The target was a bacterial phosphonate transporter, possibly a single domain of it.

Target sequence: MEAEEEKKEDLVHCIYTSASTIEFTPEDITELLEKARRNNDKLGVSGMLLYDEGSFFQVLEGDPQVVARLLKTIQNDKRHDKVVKIIYEDIEERDFSEWTMGYSGASRSDLQSIDGLNDFFQTNNTFVELDEGRAKKLLSAFKDGKWRTSIN

Starting binder sequence: NEALERYIEVLRTIRYPDPVRDANKRFGLLLGIFRELRKMPKGSPAERDAVRRTLEILEPFTDINSLSAKENLRRRLQ

Folding the sequences together gives this model.
């Protein structure tokens, strides 16, 4: 009889950023998301993507080996530049399990409204300059749905 | 479940003129809805009712998040 710490599912999340090599139009974003959703569904990967002014912030959740291979594929993609892995860690449950790829096209003003990120996004910073602490604040704002995007 | 009912009510009533902000708000509400659905007994009448109501509200939306949510909600009803 197996007697130890139960793990219902081995899961990691990987949070990474990249610069785009081109300016993405809305049509480009749609195509990217459609491809990502198909691939992630096949692989059992969930996550989200945020795009703002030439950079991406992306979260991938899934089996550790699958996520690691997917990240290598992304790092080799010529449409991405300066891929920076910020966080790679075990998680107990998925935050985005219902989305093979969720998407938010948050405006710069929306990003500036997040506690702890106001000054960061008031300059010419992009997602590739995020440190781990700021990346976690951004993830928390999105996963909780409580970022300040409206004037109520 | 009060939180779930509040998320669903806001999902039903809130609309923003800016489609990006509208879709972002909807995504946040859906994250909350799915978080609450995960806590419910699977297949219970209450869970199925919340799933059906959410699916009905989402029917006219075609953004990628709404499409993904609708697909998940439909599977929960099977």
């Amino acid at each position: 009889m197996e007697a130890e710490e139960e793990k219902k599912e081995d899961l990691v999340h990987c949070i990474y950023t990249s610069a785009s090599t081109i300016e993405f139009t809305p049509e480009d974003i749609t195509e990217l998301l459609e491809k990502a959703r198909r691939n992630n569904d096949k692989l059992g990967v969930s996550g989200m993507l945020l795009y703002d002014e030439g950079s991406f912030f992306q979260v991938l959740e899934g089996d550790p080996q699958v996520v690691a291979r997917l990240l290598k594929t992304i790092q080799n993609d010529k449409r991405h530049d300066k891929v920076v892995k910020i966080i790679y860690e075990d998680i107990e449950e998925r935050d985005f399990s219902e989305w093979t790829m969720g998407y938010s096209g948050a405006s710069r003003s929306d990003l500036q409204s997040i506690d702890g990120l106001n000054d960061f996004f008031q300059t010419n910073n992009t997602f590739v300059e995020l440190d781990e602490g700021r990346a976690k604040k951004l993830l928390s704002a999105f996963k909780d749905g409580k970022w300040r995007t409206s004037i109520n | 479940n009060e939180a779930l009912e509040r998320y669903i009510e806001v999902l039903r009533t809130i609309r923003y003129p800016d489609p990006v902000r509208d879709a972002n708000k909807r995504f946040g509400l859906l994250l909350g809805i799915f978080r609450e659905l995960r806590k419910m007994p699977k297949g219970s009448p209450a869970e199925r009712d919340a799933v059906r109501r959410t699916l009905e509200i989402l029917e006219p939306f075609t953004d990628i998040n709404s499409l993904s949510a609708k697909e998940n909600l439909r599977r929960r009803l099977q």

All structures here are computed models of the binder with its target, and all binding outcomes are predictions drawn from them, not measurements.

## Trial 1

With R21K/F27K/I64L in the binder, predicted binding was much weaker than for the starting design, the first parent. In that parent, R21 formed a salt bridge with target D110, F27 in helix 2 lay against target W99 and G102, and I64 in helix 4 touched target L33 and R37. The variant could not be placed reliably. A charged lysine on the surface that F27 had covered was a plausible cause, though not separable from the other changes.

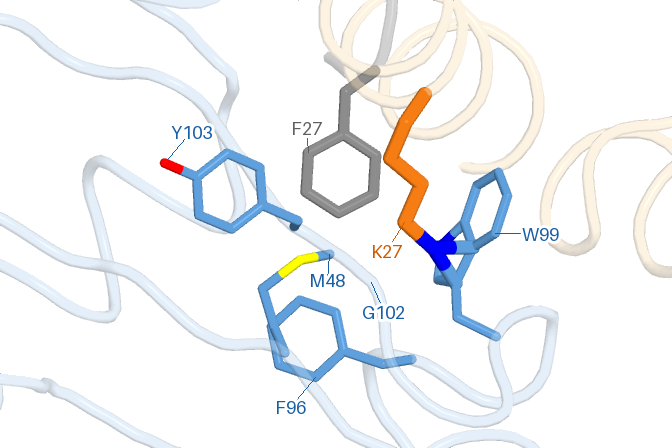
F27K near target F96, W99, G102 and Y103, with the old side chain in gray, the new one in orange and target residues in blue. Dashes in these pictures mark polar contacts in a single prediction; the text follows the consensus of the predictions, so the two can differ.

## Trial 2

F34N/N65M also weakened predicted binding sharply, leaving no dependable model of the complex. Binder F34 had packed against target E98 and W99, while N65 had hydrogen-bonded to the backbone of target Y103. Asparagine offers little nonpolar surface to a tryptophan, and methionine lacks an amide to pair with a backbone, so either change may have done harm.

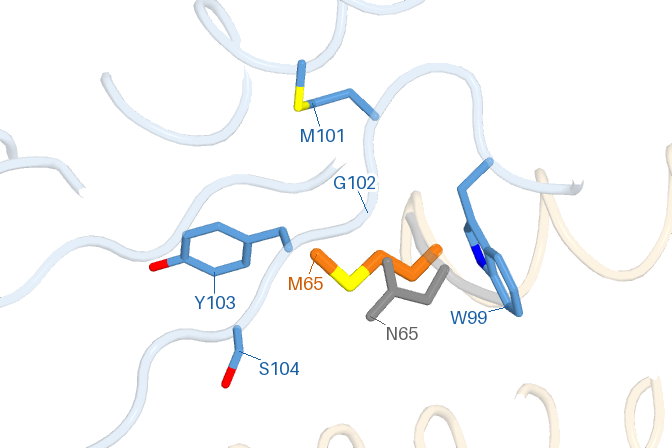
N65M, with the variant laid onto the parent's pose, near target W99, G102, Y103 and S104.

## Trial 3

Predicted binding fell far below the parent's with R38L/E71P. Binder R38 had made a salt bridge with target E98 and a hydrogen bond with S97, and binder E71 had paired with target R37. Both charges were removed, and proline may also have disturbed helix 4. The variant's position on the target was uncertain.

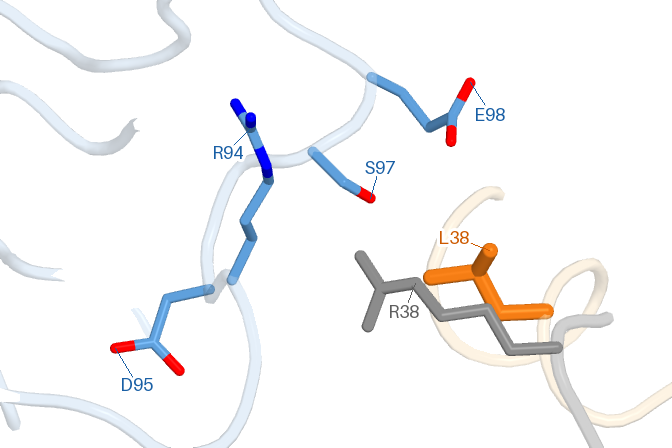
R38L near target R94, D95, S97 and E98.

## Trial 4

L31V/R38Y gave much weaker predicted binding and no reliable binding arrangement. Binder L31, in helix 2, had rested against target F96, W99 and K143. Valine may have fitted there differently, while tyrosine at 38 could not supply a positive charge to target E98. Their separate effects were unknown.

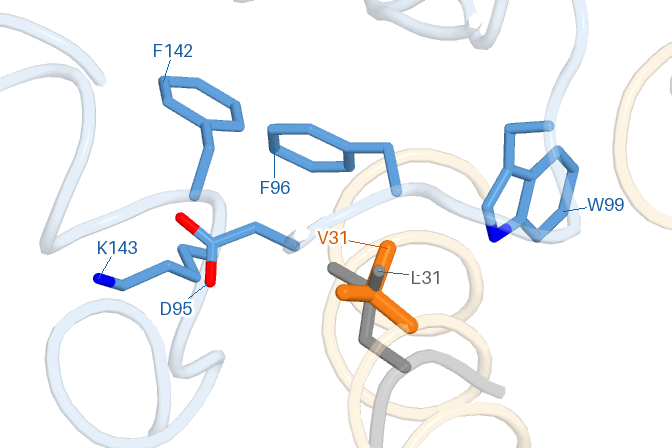
L31V near target F96, W99, F142 and K143.

## Trial 5

For L31F/N72D, predicted binding was weaker. Binder F31 kept target F96 and K143 and reached D95, F142 and R148, but lost W99. Binder D72 still lay against target E98, now bringing acid close to acid. That pairing or the loss of W99 may have outweighed the gains, which included a hydrogen bond from binder K25 to the backbone of target W147.

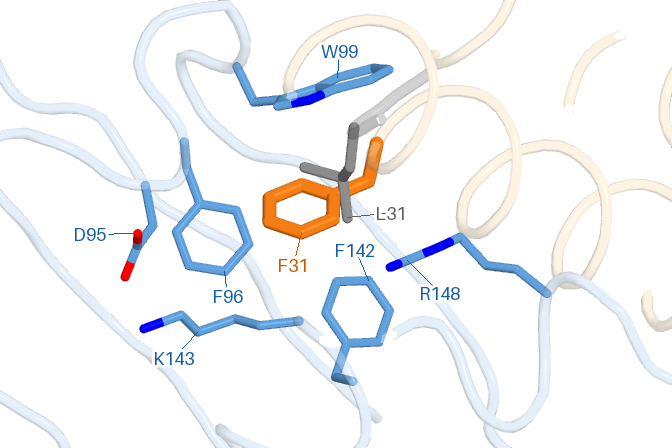
L31F among target D95, F96, W99, F142, K143 and R148.

## Trial 6

F34Q/E71N produced a large drop in predicted binding, and the complex could not be modeled with confidence. Glutamine replaced the ring that had packed on target E98 and W99, and neutral asparagine could not keep the salt bridge to target R37. Both new side chains can form hydrogen bonds, but that apparently did not make up for what was removed.

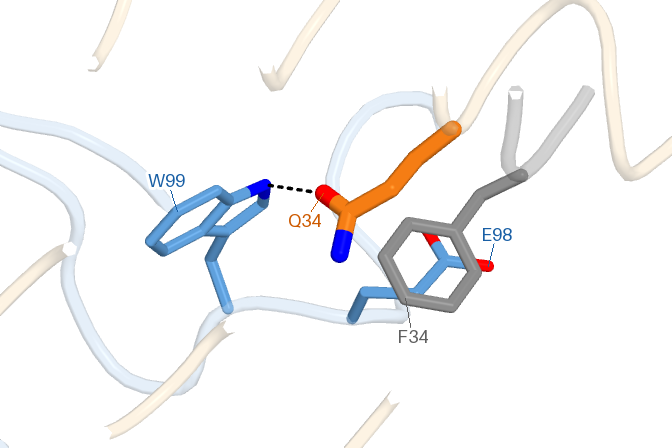
F34Q beside target E98 and W99.

## Trial 7

Under Y16H/N65V, predicted binding was again much weaker, with no trustworthy placement. Binder Y16 sat in a loop and had no lasting contact with the target, whereas N65 bonded to the backbone of target Y103. Valine's side chain cannot make that bond, which made it the likelier culprit, although an indirect effect of the loop change remained possible.

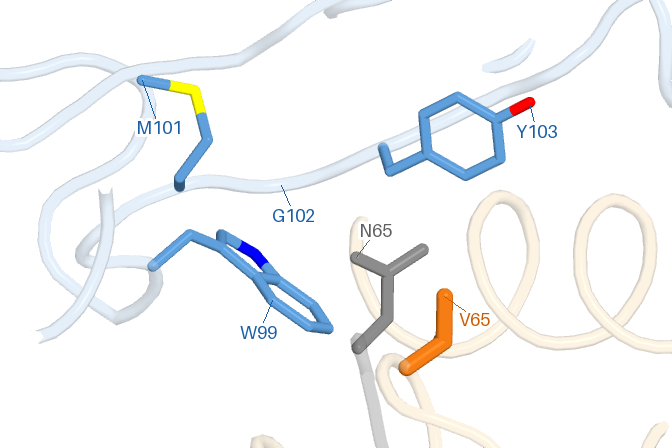
N65V near target W99, M101, G102 and Y103.

## Trial 8

I64L/N65Y left predicted binding far weaker than the parent's and the binder's position unresolved. Leucine kept the nonpolar character of the residue facing target L33 and R37, but changed its branching. Tyrosine can form hydrogen bonds, yet its hydroxyl lies much farther out than asparagine's amide and may have been unable to meet the backbone of target Y103.

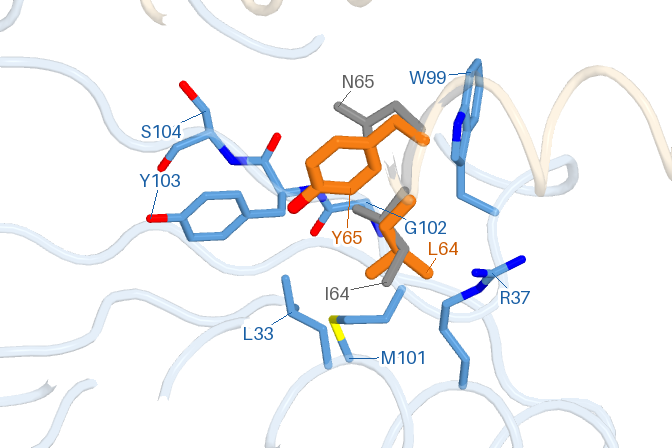
N65Y and I64L, with the variant laid onto the parent's pose, near target L33, R37, W99 and Y103.

## Trial 9

The pair L31A/S68F made predicted binding much weaker and yielded no convincing complex. Alanine trimmed the side chain that had met target F96, W99 and K143. In helix 4, phenylalanine removed the hydroxyl of S68, which had been hydrogen-bonded to the backbone of target E98. A large ring with no polar group may have suited that spot poorly, but the changes were not tested apart.

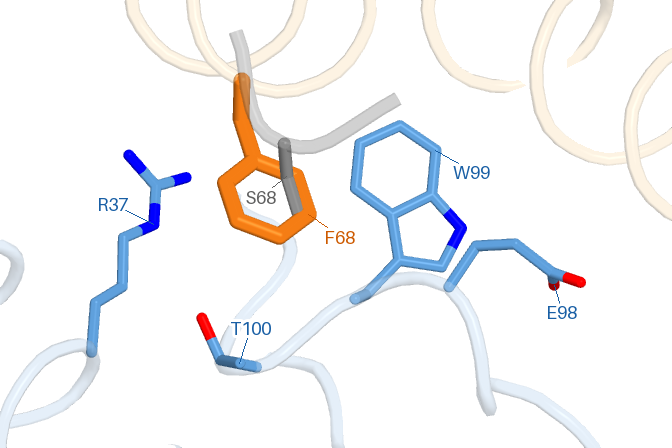
S68F near target R37, E98, W99 and T100.

## Trial 10

Y16F/G28L/R38E weakened predicted binding, and the variant's placement was doubtful. The loop change removed only a hydroxyl from a residue with no steady target contact. Leucine added bulk where binder G28 had grazed target G145, and glutamate at 38 reversed the charge facing target E98. Crowding and repulsion were both reasonable explanations.

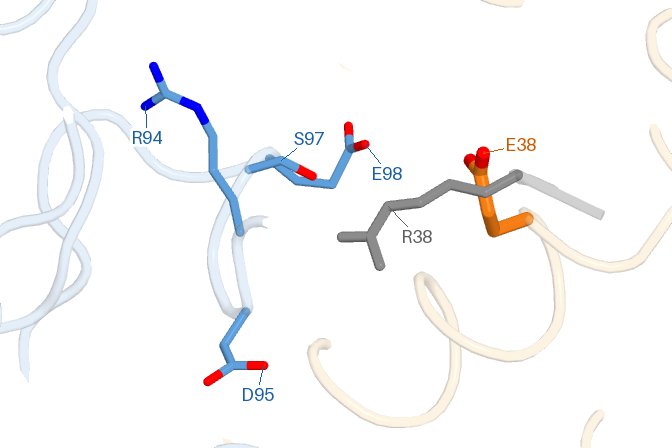
R38E near target R94, D95, S97 and E98.

## Trial 11

With Y7L/S68E, predicted binding was stronger, and this design became the parent. In place of serine's bond to the backbone of target E98, binder E68 hydrogen-bonded to both the backbone and side chain of target T100, formed a salt bridge with R37 and packed against W99. Its length and polar tip seemed well matched to this loop. L7, in helix 1, only brushed target I151, where tyrosine had made no steady contact. The contacts therefore pointed to position 68, without proving it.

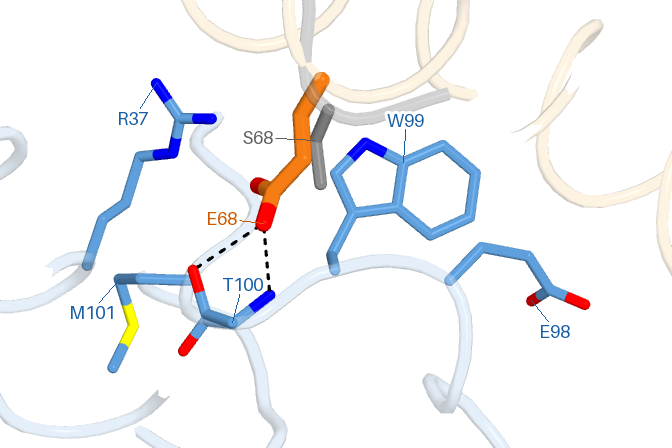
S68E among target R37, E98, W99, T100 and M101.

## Trial 12

L31F/R38F gave weaker predicted binding than the new parent. Binder L31 had been touching target F96, W99 and F142, and phenylalanine exchanged W99 for K143. F38 gave up the salt bridge with target E98 and found no stable partner. Binder N24 also lost its hydrogen bond to target S104, and binder R35 came near the like charge of target R148. New contacts from binder I14 to target I151 and from the G28 backbone to target R148 evidently did not compensate.

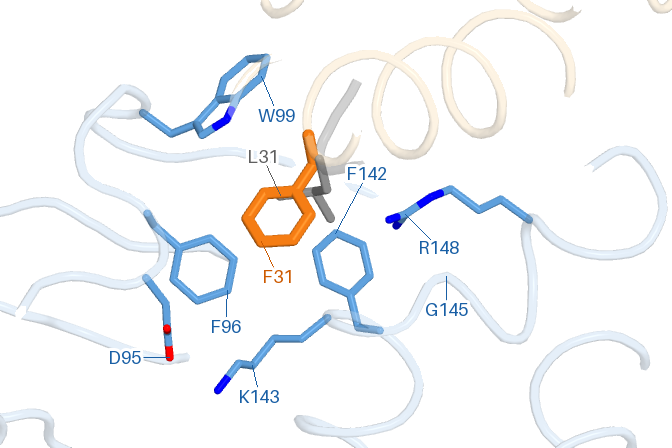
L31F near target F96, W99, F142, K143 and R148.

## Trial 13

Predicted binding was much weaker for F34Y/R38D/A69L, which had no well-defined place on the target. Binder F34 and A69 had both packed against target W99, so an added hydroxyl and a larger aliphatic group may have crowded it. Aspartate at 38 also turned the attraction to target E98 into a likely repulsion.

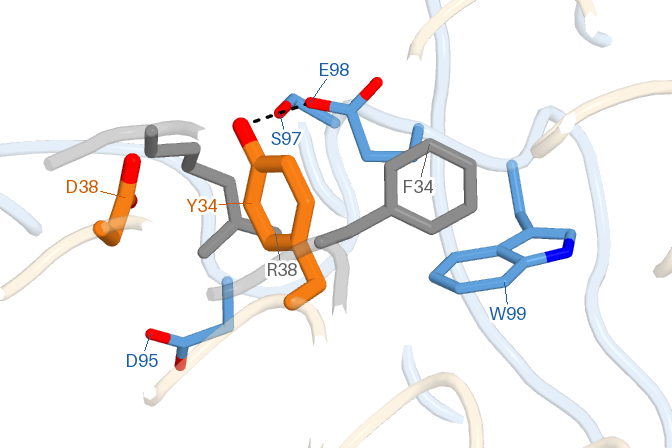
F34Y and R38D near target D95, S97, E98 and W99.

## Trial 14

Y16L/L31I left predicted binding essentially unchanged, and the parent was kept. Binder I31 held on to target F96 and F142 and traded W99 for K143, while L16 and K25 gained contact with target I151. Those gains may have offset a loss, or neither change mattered much. Losing W99 from position 31 was thus not always accompanied by weaker predicted binding.

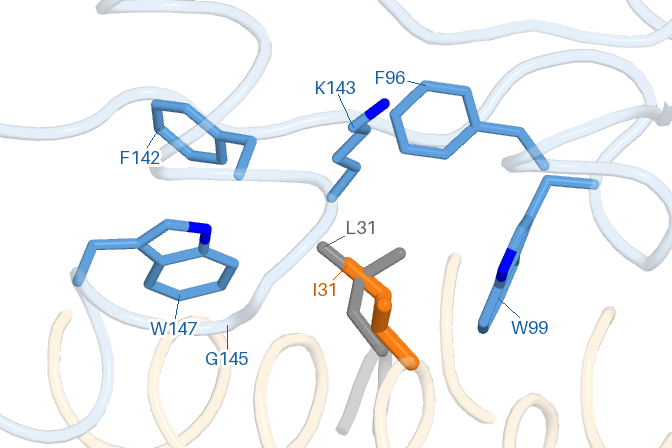
L31I near target F96, W99, F142 and K143.

## Trial 15

The combination L31F/F34I lowered predicted binding. Binder F31 retained target F96, W99 and F142 and added K143, while I34 still met target E98 and W99. These contacts did little to explain the result. As in trial 12, the backbone of binder G28 bonded to target R148 while binder N24 lost its bond to target S104, suggesting that the larger ring at 31 shifted helix 2.

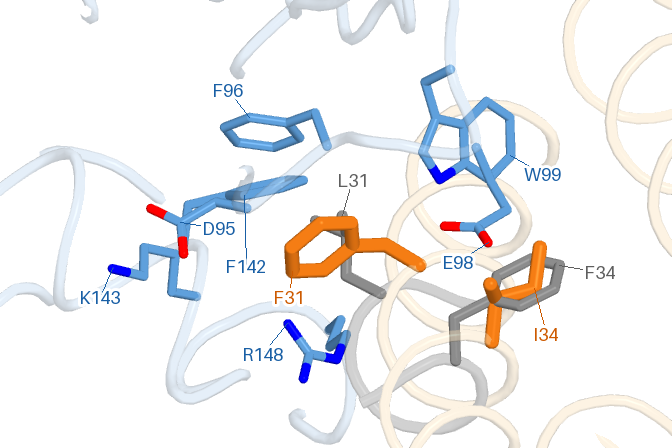
L31F and F34I near target F96, E98, W99, F142 and K143.

## Trial 16

K25F/E68Q made no clear difference to predicted binding and was not carried forward. Binder Q68 lost the salt bridge with target R37, but kept the hydrogen bonds to T100 and added one to the backbone of M101. Position 25 moved its contact from target T149 to R148, and binder N24 stopped packing on target S104. Reach and hydrogen bonding may have mattered more than charge at 68, unless F25 masked a loss.

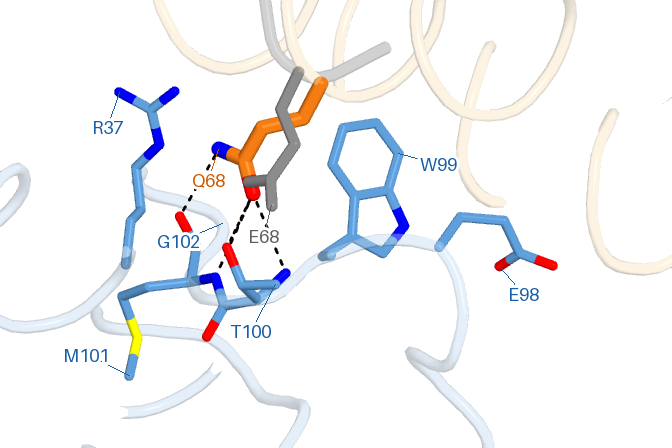
E68Q among target R37, W99, T100 and M101.

## Trial 17

Weaker predicted binding followed K25P/I64P/E68Y. Binder P25 lost target T149 and only grazed W147, and P64 scarcely reached target L33 and R37. Y68 gave up the salt bridge but still packed on target R37 and W99 and hydrogen-bonded to T100 and the E98 backbone, so a ring could be accommodated there. Thinner packing or a proline's strain on helix 2 might have been responsible.

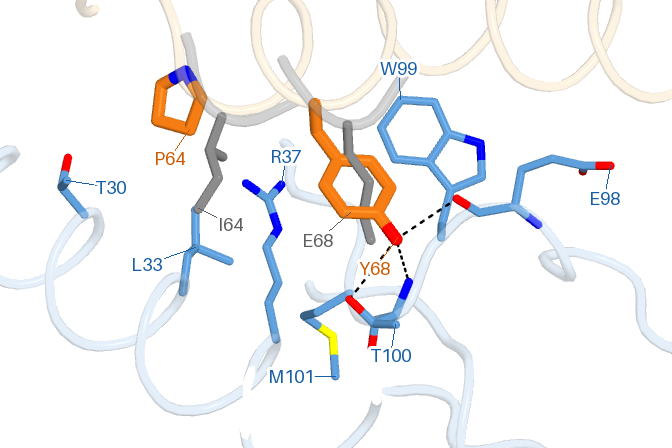
E68Y and I64P near target L33, R37, E98, W99 and T100.

## Trial 18

V20A/K25Y/L31P strengthened predicted binding, and all three changes passed into the next parent. A20 lost valine's marginal contact with target G105. Binder Y25 left target T149 to pack on R148 and hydrogen-bond to it through its own backbone. P31 kept target F96 and W99, exchanging F142 for K143.

Elsewhere, binder F27 gained target F96 and L7 settled against target G145 and T149, although N24 lost its bond to target S104. Proline often disrupts helices, but here its compact ring may have let helix 2 sit differently. No single change could be credited.

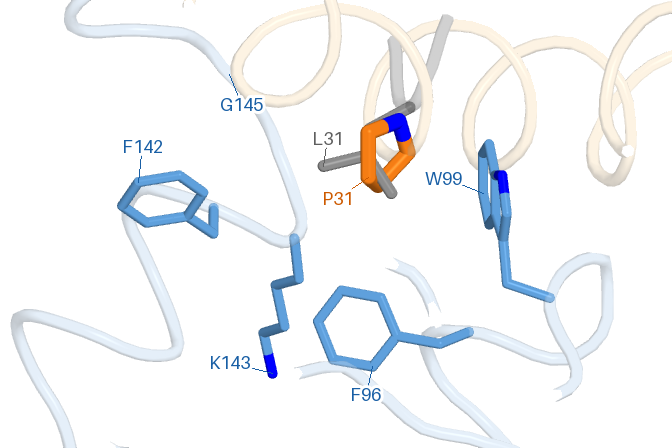
L31P near target F96, W99, F142 and K143.

## Trial 19

With G28S/I64P, predicted binding was stronger than the parent's, and both changes were kept. Binder G28 had only skimmed target F142, G145, W147 and R148. Serine packed against F142 and R148 and hydrogen-bonded to R148, apparently filling a small gap with a suitable polar group. P64 kept target R37 but lost L33. The contacts favored S28 as the explanation, though it was never tried alone.

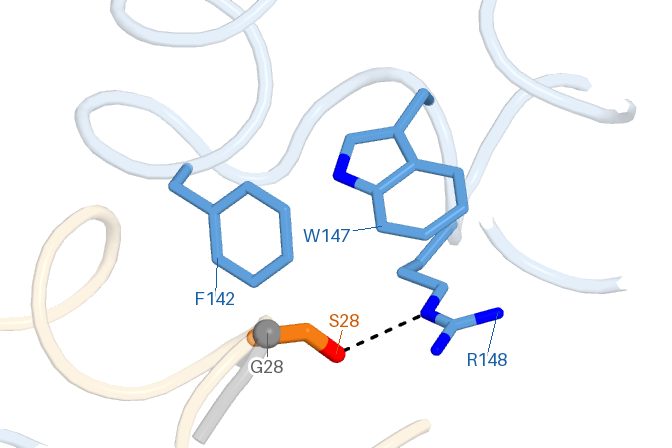
G28S beside target F142, W147 and R148.

## The final design and what the target favored

The best design overall came from trial 19 and carried Y7L/V20A/K25Y/G28S/L31P/I64P/S68E. Its predicted binding was much stronger than the starting design's, and its interface was modeled with confidence.

Final binder sequence: NEALERLIEVLRTIRYPDPARDANYRFSLLPGIFRELRKMPKGSPAERDAVRRTLEILEPFTDPNSLEAKENLRRRLQ

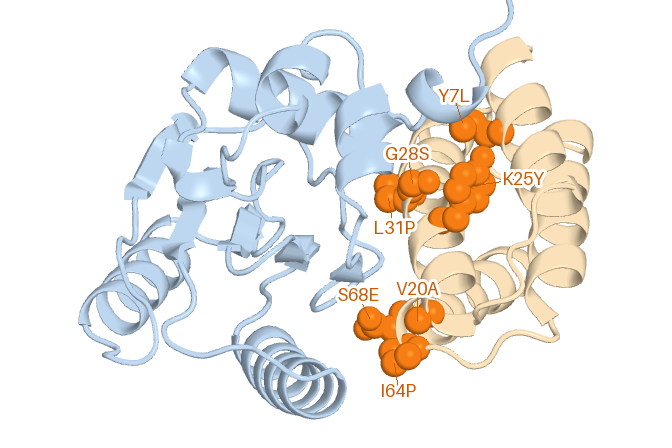
The whole final complex, with the target in pale blue, the binder in pale orange and the side chains that differ from the start as orange spheres.

The predictions favored nonpolar packing around target W99 and F96, supplied by binder F27, L30, P31 and F34 in helix 2. Phenylalanine was retained at 27 and 34, and every variant replacing either had weaker predicted binding. At 31, compact proline and aliphatic leucine or isoleucine were accommodated, while phenylalanine always accompanied a decline. Small size alone was no guarantee, since the alanine and valine variants fared poorly alongside other changes.

Around that core, the models favored well-placed polar groups: arginine at 38 for target E98, asparagine at 65 for the backbone of target Y103, and a long hydrogen-bonding side chain at 68, glutamate or glutamine, for target T100. Target R148 was best served by a small polar serine at 28 and tyrosine at 25, while binder R6, L7 and V10 covered target T149.

The predictions argued against a charge at 27, small polar residues at 34, bulk at 28, nonpolar replacements for N65, and neutral or acidic replacements for R38 opposite target E98. Because every trial combined changes, these preferences remained inferences about predicted binding.